# Reading a helical binder against an integrase SAM-like domain

An isoleucine on one of the target's helices lies at the heart of this site, with side chains of the starting binder gathered around it. The target is a phage integrase SAM-like domain-containing protein from Clostridium luticellarii, possibly just one domain of it, and the binder is a 76-residue helical miniprotein. Every structure and effect below is a structural model's prediction, plausible but never measured.

Target: MVKKGRKTGYSIGIVKKEKLLFKGLCVIYFKKCEANGISEYTIRGYKNVLKYFLKFEKNDELYCKEININMFEDFKLYLKHERKVKDITVNSYIRKLTPMLTYGMQLGYIERFPYSYVKRQEVYKDIYTDKELLILLKRS

Starting binder: SEEFWEALVQTELQRTEIAKEKPDKQVAKELRAAFDGWLDETVGRFRRGANLTPAKVQSLFADFLAAFEEEQRRKQ

A model of the two together, with the target as the first chain:
Amino acid sequence: MVKKGRKTGYSIGIVKKEKLLFKGLCVIYFKKCEANGISEYTIRGYKNVLKYFLKFEKNDELYCKEININMFEDFKLYLKHERKVKDITVNSYIRKLTPMLTYGMQLGYIERFPYSYVKRQEVYKDIYTDKELLILLKRS
Amino acid sequence: SEEFWEALVQTELQRTEIAKEKPDKQVAKELRAAFDGWLDETVGRFRRGANLTPAKVQSLFADFLAAFEEEQRRKQ
């Protein structure tokens, strides 16, 4: 049926992967989540973070191919400095953003990059000097 | 199956390219709204056990576009 309508071929043919809008990818992802039994509450959280991400980029027509590690890191800075949210809240938003990014990476629309979270564990480092650690390890 | 969801992503790509061809932004906005409804119906069919191969999804999408274009002509 569809192939018989090829008189309009360019409009109906397979479109280059690089032209997928991130918003469009996410719409399909939300439908998939719903079909798989993910709660409406959880999906609403994804939608809220998507809204903030597109607002940060000032671009509702953001292409998946434009998303990279620099944009991801800049979003963390935006949350921390422009919206002035606490580090734990920043990390909560990142945990909600990464399922959408990972979906795009799995399908090959987004180039893979590692995720990182804002530091809140730095205080635990340097509790013991190297010498103190050696003493503790040898006492058992 | 992941093939079904991948086929839906392809229809979103196609819808976006068709929307760019529309000279009137209101028509492109209406296409987006109509497509969202078509997505819900199509996912509903899939969840009820319909065998929606990538080829069938494309066929249903072509039918959707034809219906949308006919409705637009009637508004003129």

Binder helix 1 supplies most of the starting interface, with support from helix 2. Each round makes one edit to the parent, meaning the best design so far.

## Target G24 and I28, and outlying binder positions

Problem 1. How does E12Y, in helix 1, affect the predicted thermodynamic favourability of binding?

Solution. It falls sharply. Binder E12 rests against target G24, whereas the tyrosine variant has no reliable placement. Glycine lets a neighbouring helix come close, so a rigid ring may be hard to accommodate.

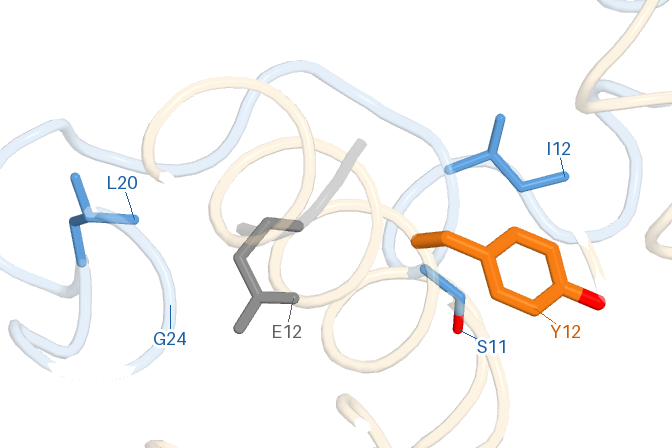
E12Y near target L20 and G24, with the old side chain gray, the new one orange and target residues blue. In every panel, a dashed line is a polar contact in that particular model; the description keeps to bonds found in a majority of the models.

Problem 2. Where should Q58I, in helix 3, rank against the parent in predicted binding?

Solution. Far below it. Binder Q58 has no lasting contact with the target. The isoleucine meets target L133, but the binder shifts position. A new hydrophobic patch may encourage a poorer arrangement.

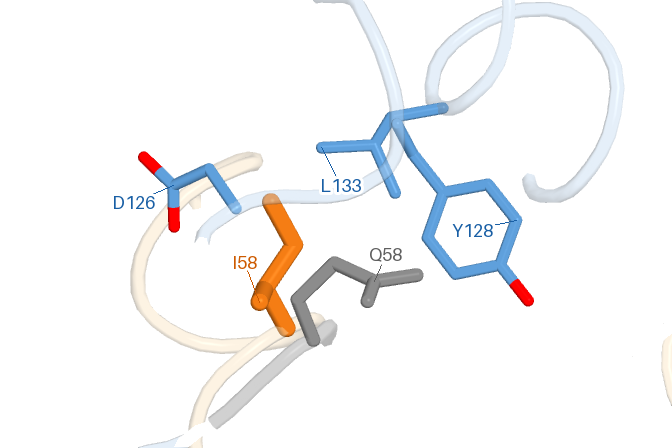
Q58I with target D126, Y128 and L133.

Problem 3. Is any binding penalty predicted from I18F, in helix 1?

Solution. Yes, a large one. Binder I18 makes no consistent target contact, yet with phenylalanine the model cannot settle on a complex. No lost contact accounts for this.

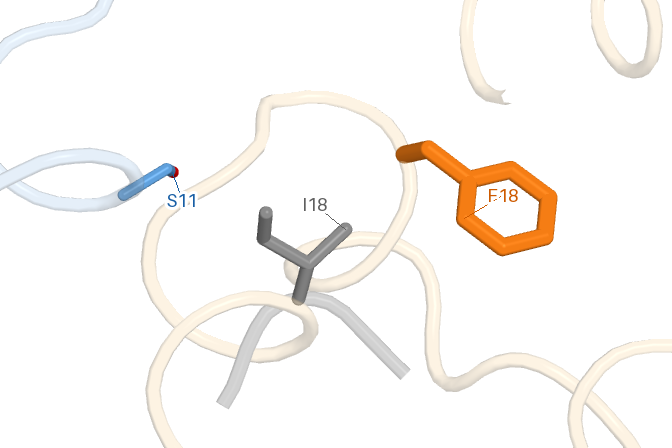
I18F with target S11.

Problem 4. In choosing designs to keep, should we expect L8R, in helix 1, to bind worse than the parent?

Solution. Yes, much worse. Binder L8 lies against target I28, and the arginine variant docks without confidence. The edit probably spoils a hydrophobic pairing while adding positive charge near a lysine-rich surface.

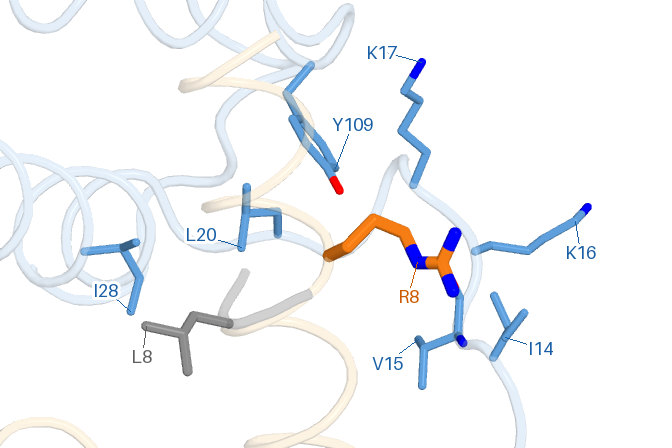
L8R with target residues including K17, L20 and I28.

Problem 5. What does E21H, in helix 1, do to the computed favourability of binding?

Solution. It lowers it greatly. Binder E21 has no stable partner on the target, but histidine leaves the binding mode uncertain. Losing negative charge near a basic target could matter, although the contacts offer no explanation.

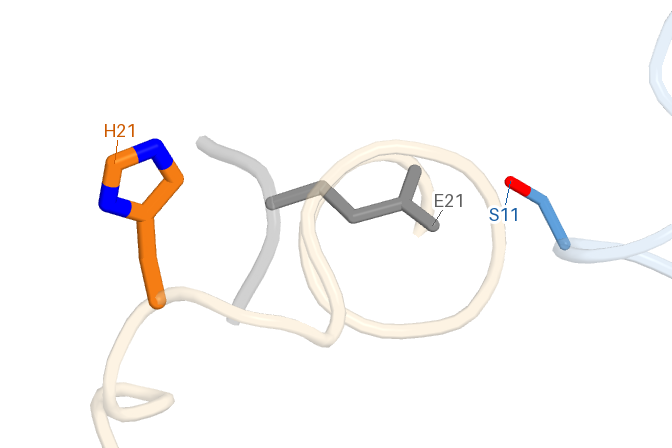
E21H with target S11.

Problem 6. How should L8F rank against the parent in modelled binding?

Solution. Far below it. Leucine's contact with target I28 gives way to an unresolved complex. Phenylalanine is hydrophobic too, so its result and arginine's together suggest that leucine's size and shape matter.

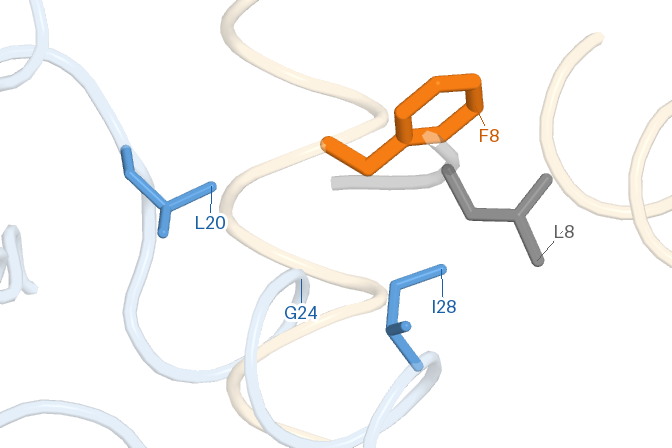
L8F with target L20, G24 and I28.

Problem 7. Does D63Q, in helix 3, carry a predicted binding penalty?

Solution. Yes, a heavy one. Binder D63 does not regularly touch the target, and the glutamine variant finds no dependable position. The edit removes a negative charge, but the contacts leave the cause open.

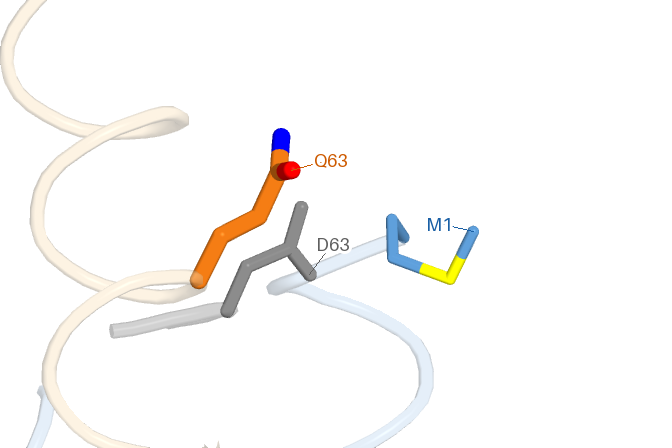
D63Q with target M1.

## The target helix from G24 to K32

Problem 8. Should we expect E2M, at the start of helix 1, to bind worse than the parent?

Solution. Yes, by a wide margin. Binder E2 forms a salt bridge with target K32. Uncharged methionine cannot, which may be why no convincing complex emerges.

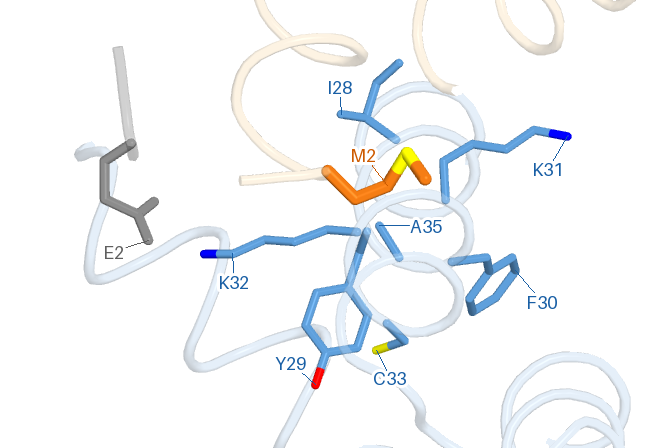
E2M with target residues including I28, K31 and K32.

Problem 9. How does the predicted favourability of binding respond to E21N?

Solution. It drops steeply. Binder E21 has no steady contact to lose, yet asparagine, like histidine, leaves the docking unsettled. Both replacements remove the acid, which is consistent with a longer-range electrostatic role without establishing one.

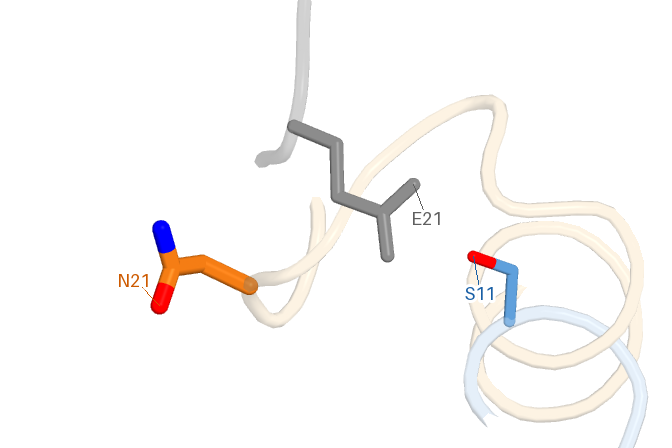
E21N with target S11.

Problem 10. Where does E12R rank against the parent in predicted binding?

Solution. Far below it. The glutamate's fit against target G24 is replaced by no trustworthy arrangement. Arginine and tyrosine are both larger than glutamate and both lack its negative charge, so crowding, charge or both could be responsible.

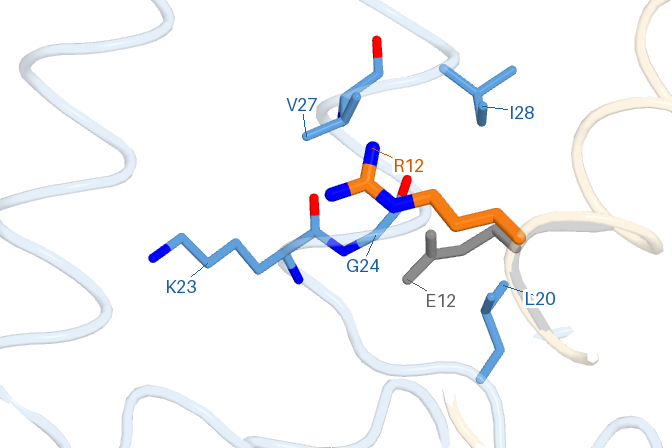
E12R with target residues including K23, G24 and I28.

Problem 11. Is any binding penalty predicted from W5Y, in helix 1?

Solution. None; the model gives it a bonus. Binder W5 lies across target K31, K32 and A35, while the smaller tyrosine keeps only K32. Elsewhere, binder E12 reaches target I28, binder E17 forms a salt bridge with target K19, and binder I18 meets target Y10. The bridge from binder E2 to target K32 is lost. A smaller ring may let helix 1 settle better along its length. W5Y is carried forward into the parent.

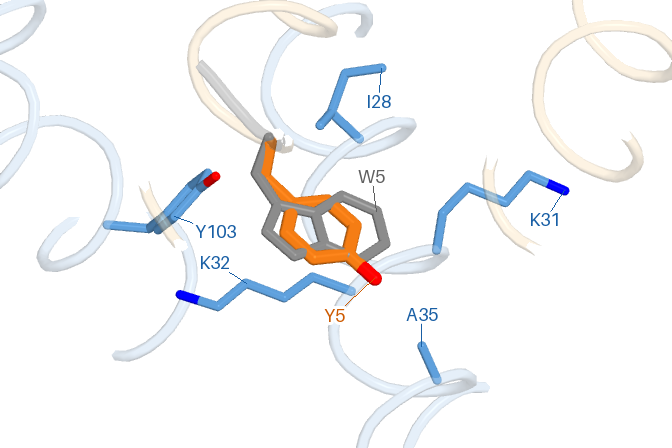
W5Y with target residues including K31, K32 and A35.

Problem 12. With Y5 in place, should we expect E12Y to bind worse than the parent?

Solution. Yes, far worse. Binder E12 now touches both target G24 and I28, and tyrosine again prevents a confident placement. The preference for glutamate holds with either ring at binder position 5.

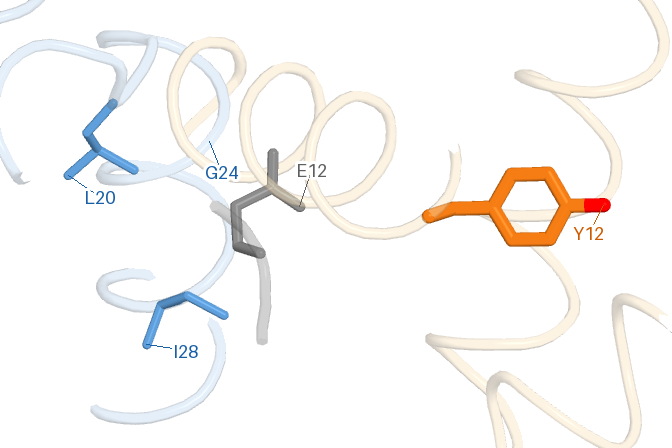
E12Y with target L20, G24 and I28.

## From target V15 and K19 across to A35

Problem 13. What happens to the modelled favourability of binding with L13P, in helix 1?

Solution. It falls a long way. Binder L13 nestles against target V15, K19 and L20, while the proline variant has no well-defined complex. Proline removes much of that nonpolar surface and lacks the backbone NH needed for helical hydrogen bonding, so it probably distorts the main binding helix.

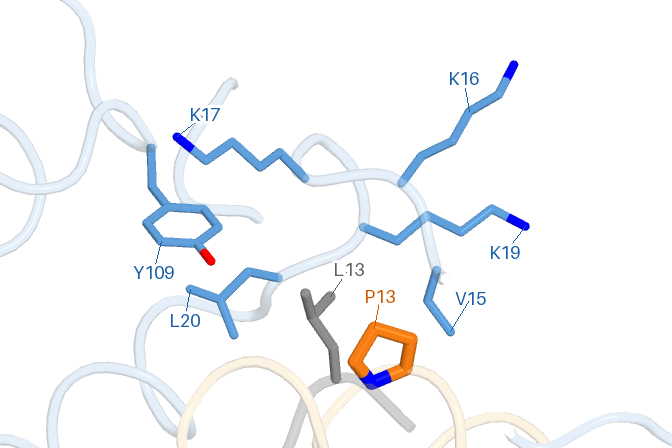
L13P with target residues including V15, K19 and L20.

Problem 14. How should R47K, in helix 2, rank against the parent in predicted binding?

Solution. About level with it. Both side chains lean on target A35, presumably through their carbon stems. Binder E2 regains its bridge to target K32, while binder E17 loses touch with target V15. The parent keeps R47.

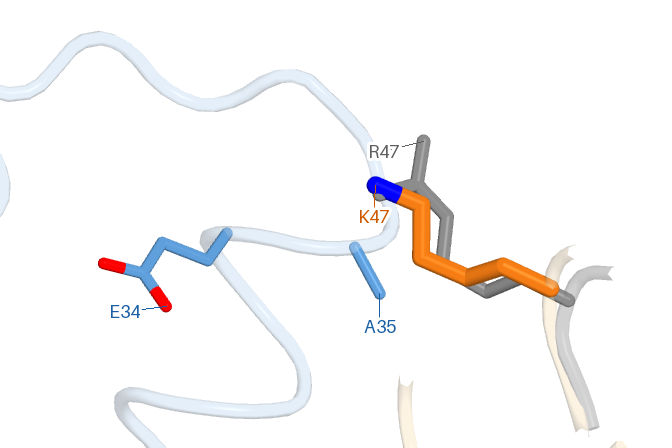
R47K with target E34 and A35.

Problem 15. Does the model predict a binding penalty from Y5F?

Solution. Yes, a severe one. Binder Y5 rests on target K32, but phenylalanine holds no steady contact and the binder adopts a different pose. Only the hydroxyl is removed. Tryptophan and tyrosine both carry a polar group, which may suit this lysine-lined edge, although no hydrogen bond from either is identified.

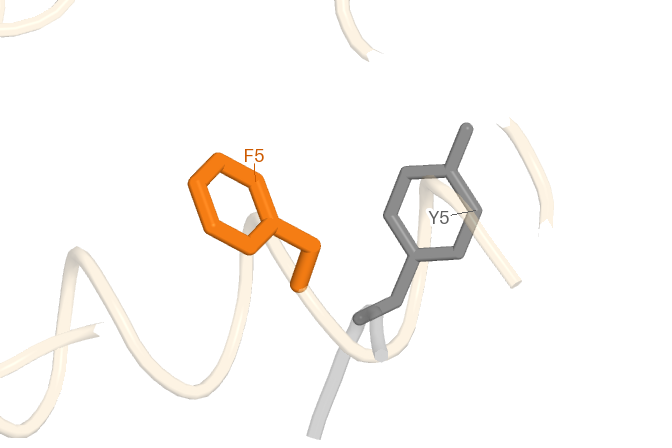
Y5F in close-up, with no target residue drawn.

Problem 16. Should we expect E70R, in helix 3, to bind worse than the parent?

Solution. No, about the same. Neither side chain engages the target consistently, though the bridge from binder E2 to target K32 reappears. This charge reversal is tolerated, so net charge alone is unlikely to explain the earlier losses. The parent keeps E70.

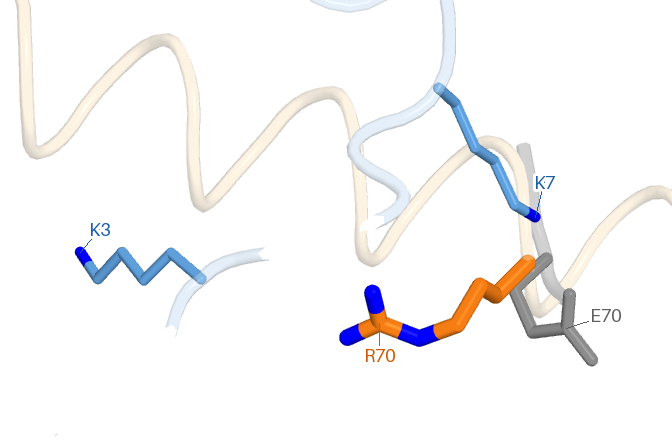
E70R with target K3 and K7.

Problem 17. How is the computed favourability of binding affected by E17D, in helix 1?

Solution. It goes down markedly. Binder E17 touches target V15 and forms a salt bridge with target K19; aspartate does neither. The binder shifts, and its E12, L13 and I18 lose target I28, V15 and Y10, respectively. The charge is unchanged, so glutamate's extra methylene probably supplies necessary reach.

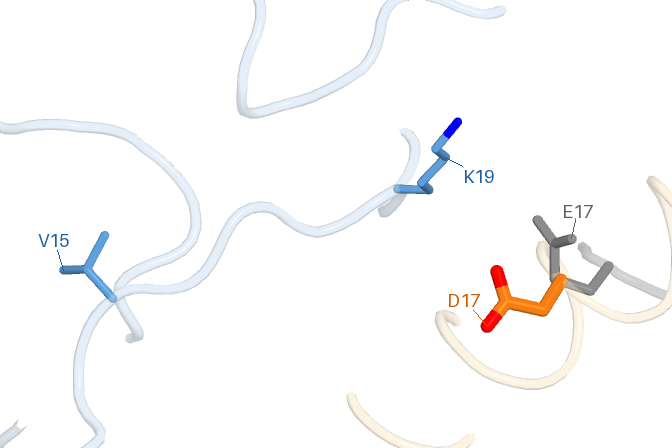
E17D with target V15 and K19.

## Around the target's tyrosines

Problem 18. Where should V9I, in helix 1, rank against the parent in predicted binding?

Solution. Above it. Binder V9 sits among target L20, I28 and Y109. Isoleucine keeps these partners and reaches target Y103, suggesting that the added carbon fills spare hydrophobic space. Binder Q10 trades its hydrogen bond to target Y109 for one to the backbone of target V15, and also touches target I14. Binder D36 gains a salt bridge with target K31. V9I joins W5Y in the parent.

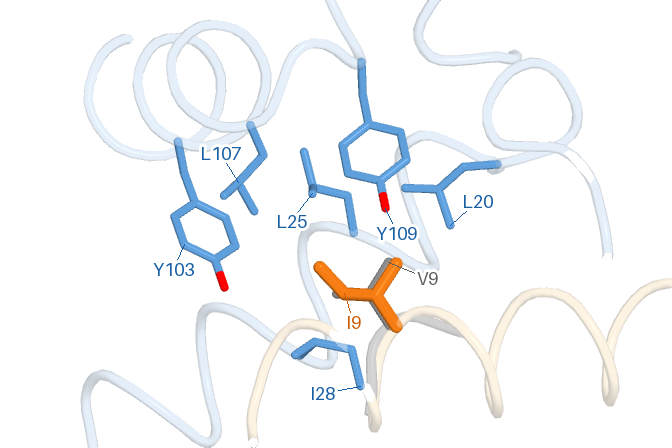
V9I with target residues including L20, I28, Y103 and Y109.

Problem 19. Is any binding penalty predicted from I18L?

Solution. None, and no real bonus either. Binder I18 touches target Y10, whereas leucine touches target I12. Either aliphatic shape seems to suit this loop, unlike the larger phenylalanine tried in the starting binder. The parent keeps I18.

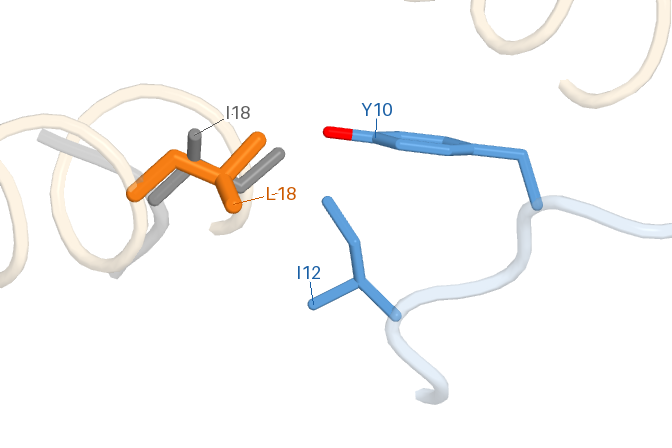
I18L with target Y10 and I12.

## What this target wants

The best design combines W5Y and V9I. It is predicted to bind far better than the starting binder, with a confidently modelled interface.

Final binder: SEEFYEALIQTELQRTEIAKEKPDKQVAKELRAAFDGWLDETVGRFRRGANLTPAKVQSLFADFLAAFEEEQRRKQ

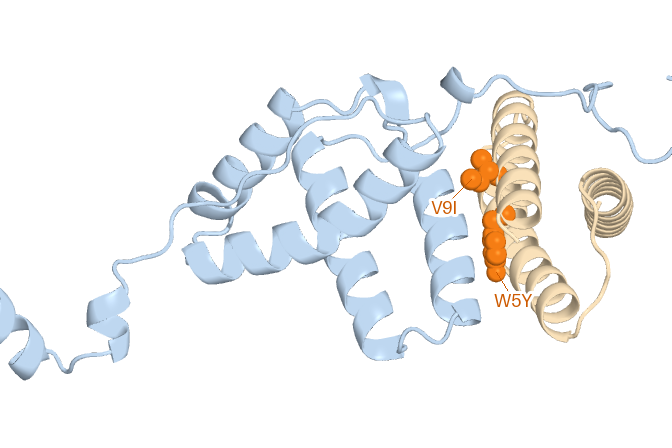
The whole final complex, with the target pale blue, the binder pale orange and side chains that differ from the start shown as orange spheres.

The predictions favor an unbroken helix 1 with a closely fitted aliphatic centre. Binder L8 covers target I28, binder I9 fits among target L20, I28, Y103 and Y109, and binder L13 meets target V15, K19 and L20. At binder position 5, beside target I28 and K32, tyrosine is preferred to tryptophan and strongly preferred to phenylalanine.

Around that centre, the model favors glutamates: binder E2 toward target K32, binder E12 against target G24 and I28, and binder E17 reaching target K19. Binder Q10 and Q14 hydrogen-bond to the target's loop backbone, and binder D36 and D40 pair with target K31, though none of these is edited directly. Binder position 18 accepts isoleucine or leucine, and position 47 arginine or lysine.

The predictions argue against larger side chains at binder positions 8, 12 and 18, proline at 13, a shorter acid at 17 and a hydrophobic replacement at 2 or 58. They also favor keeping binder E21 and D63, a reminder that a residue without a steady target contact is not necessarily free to change.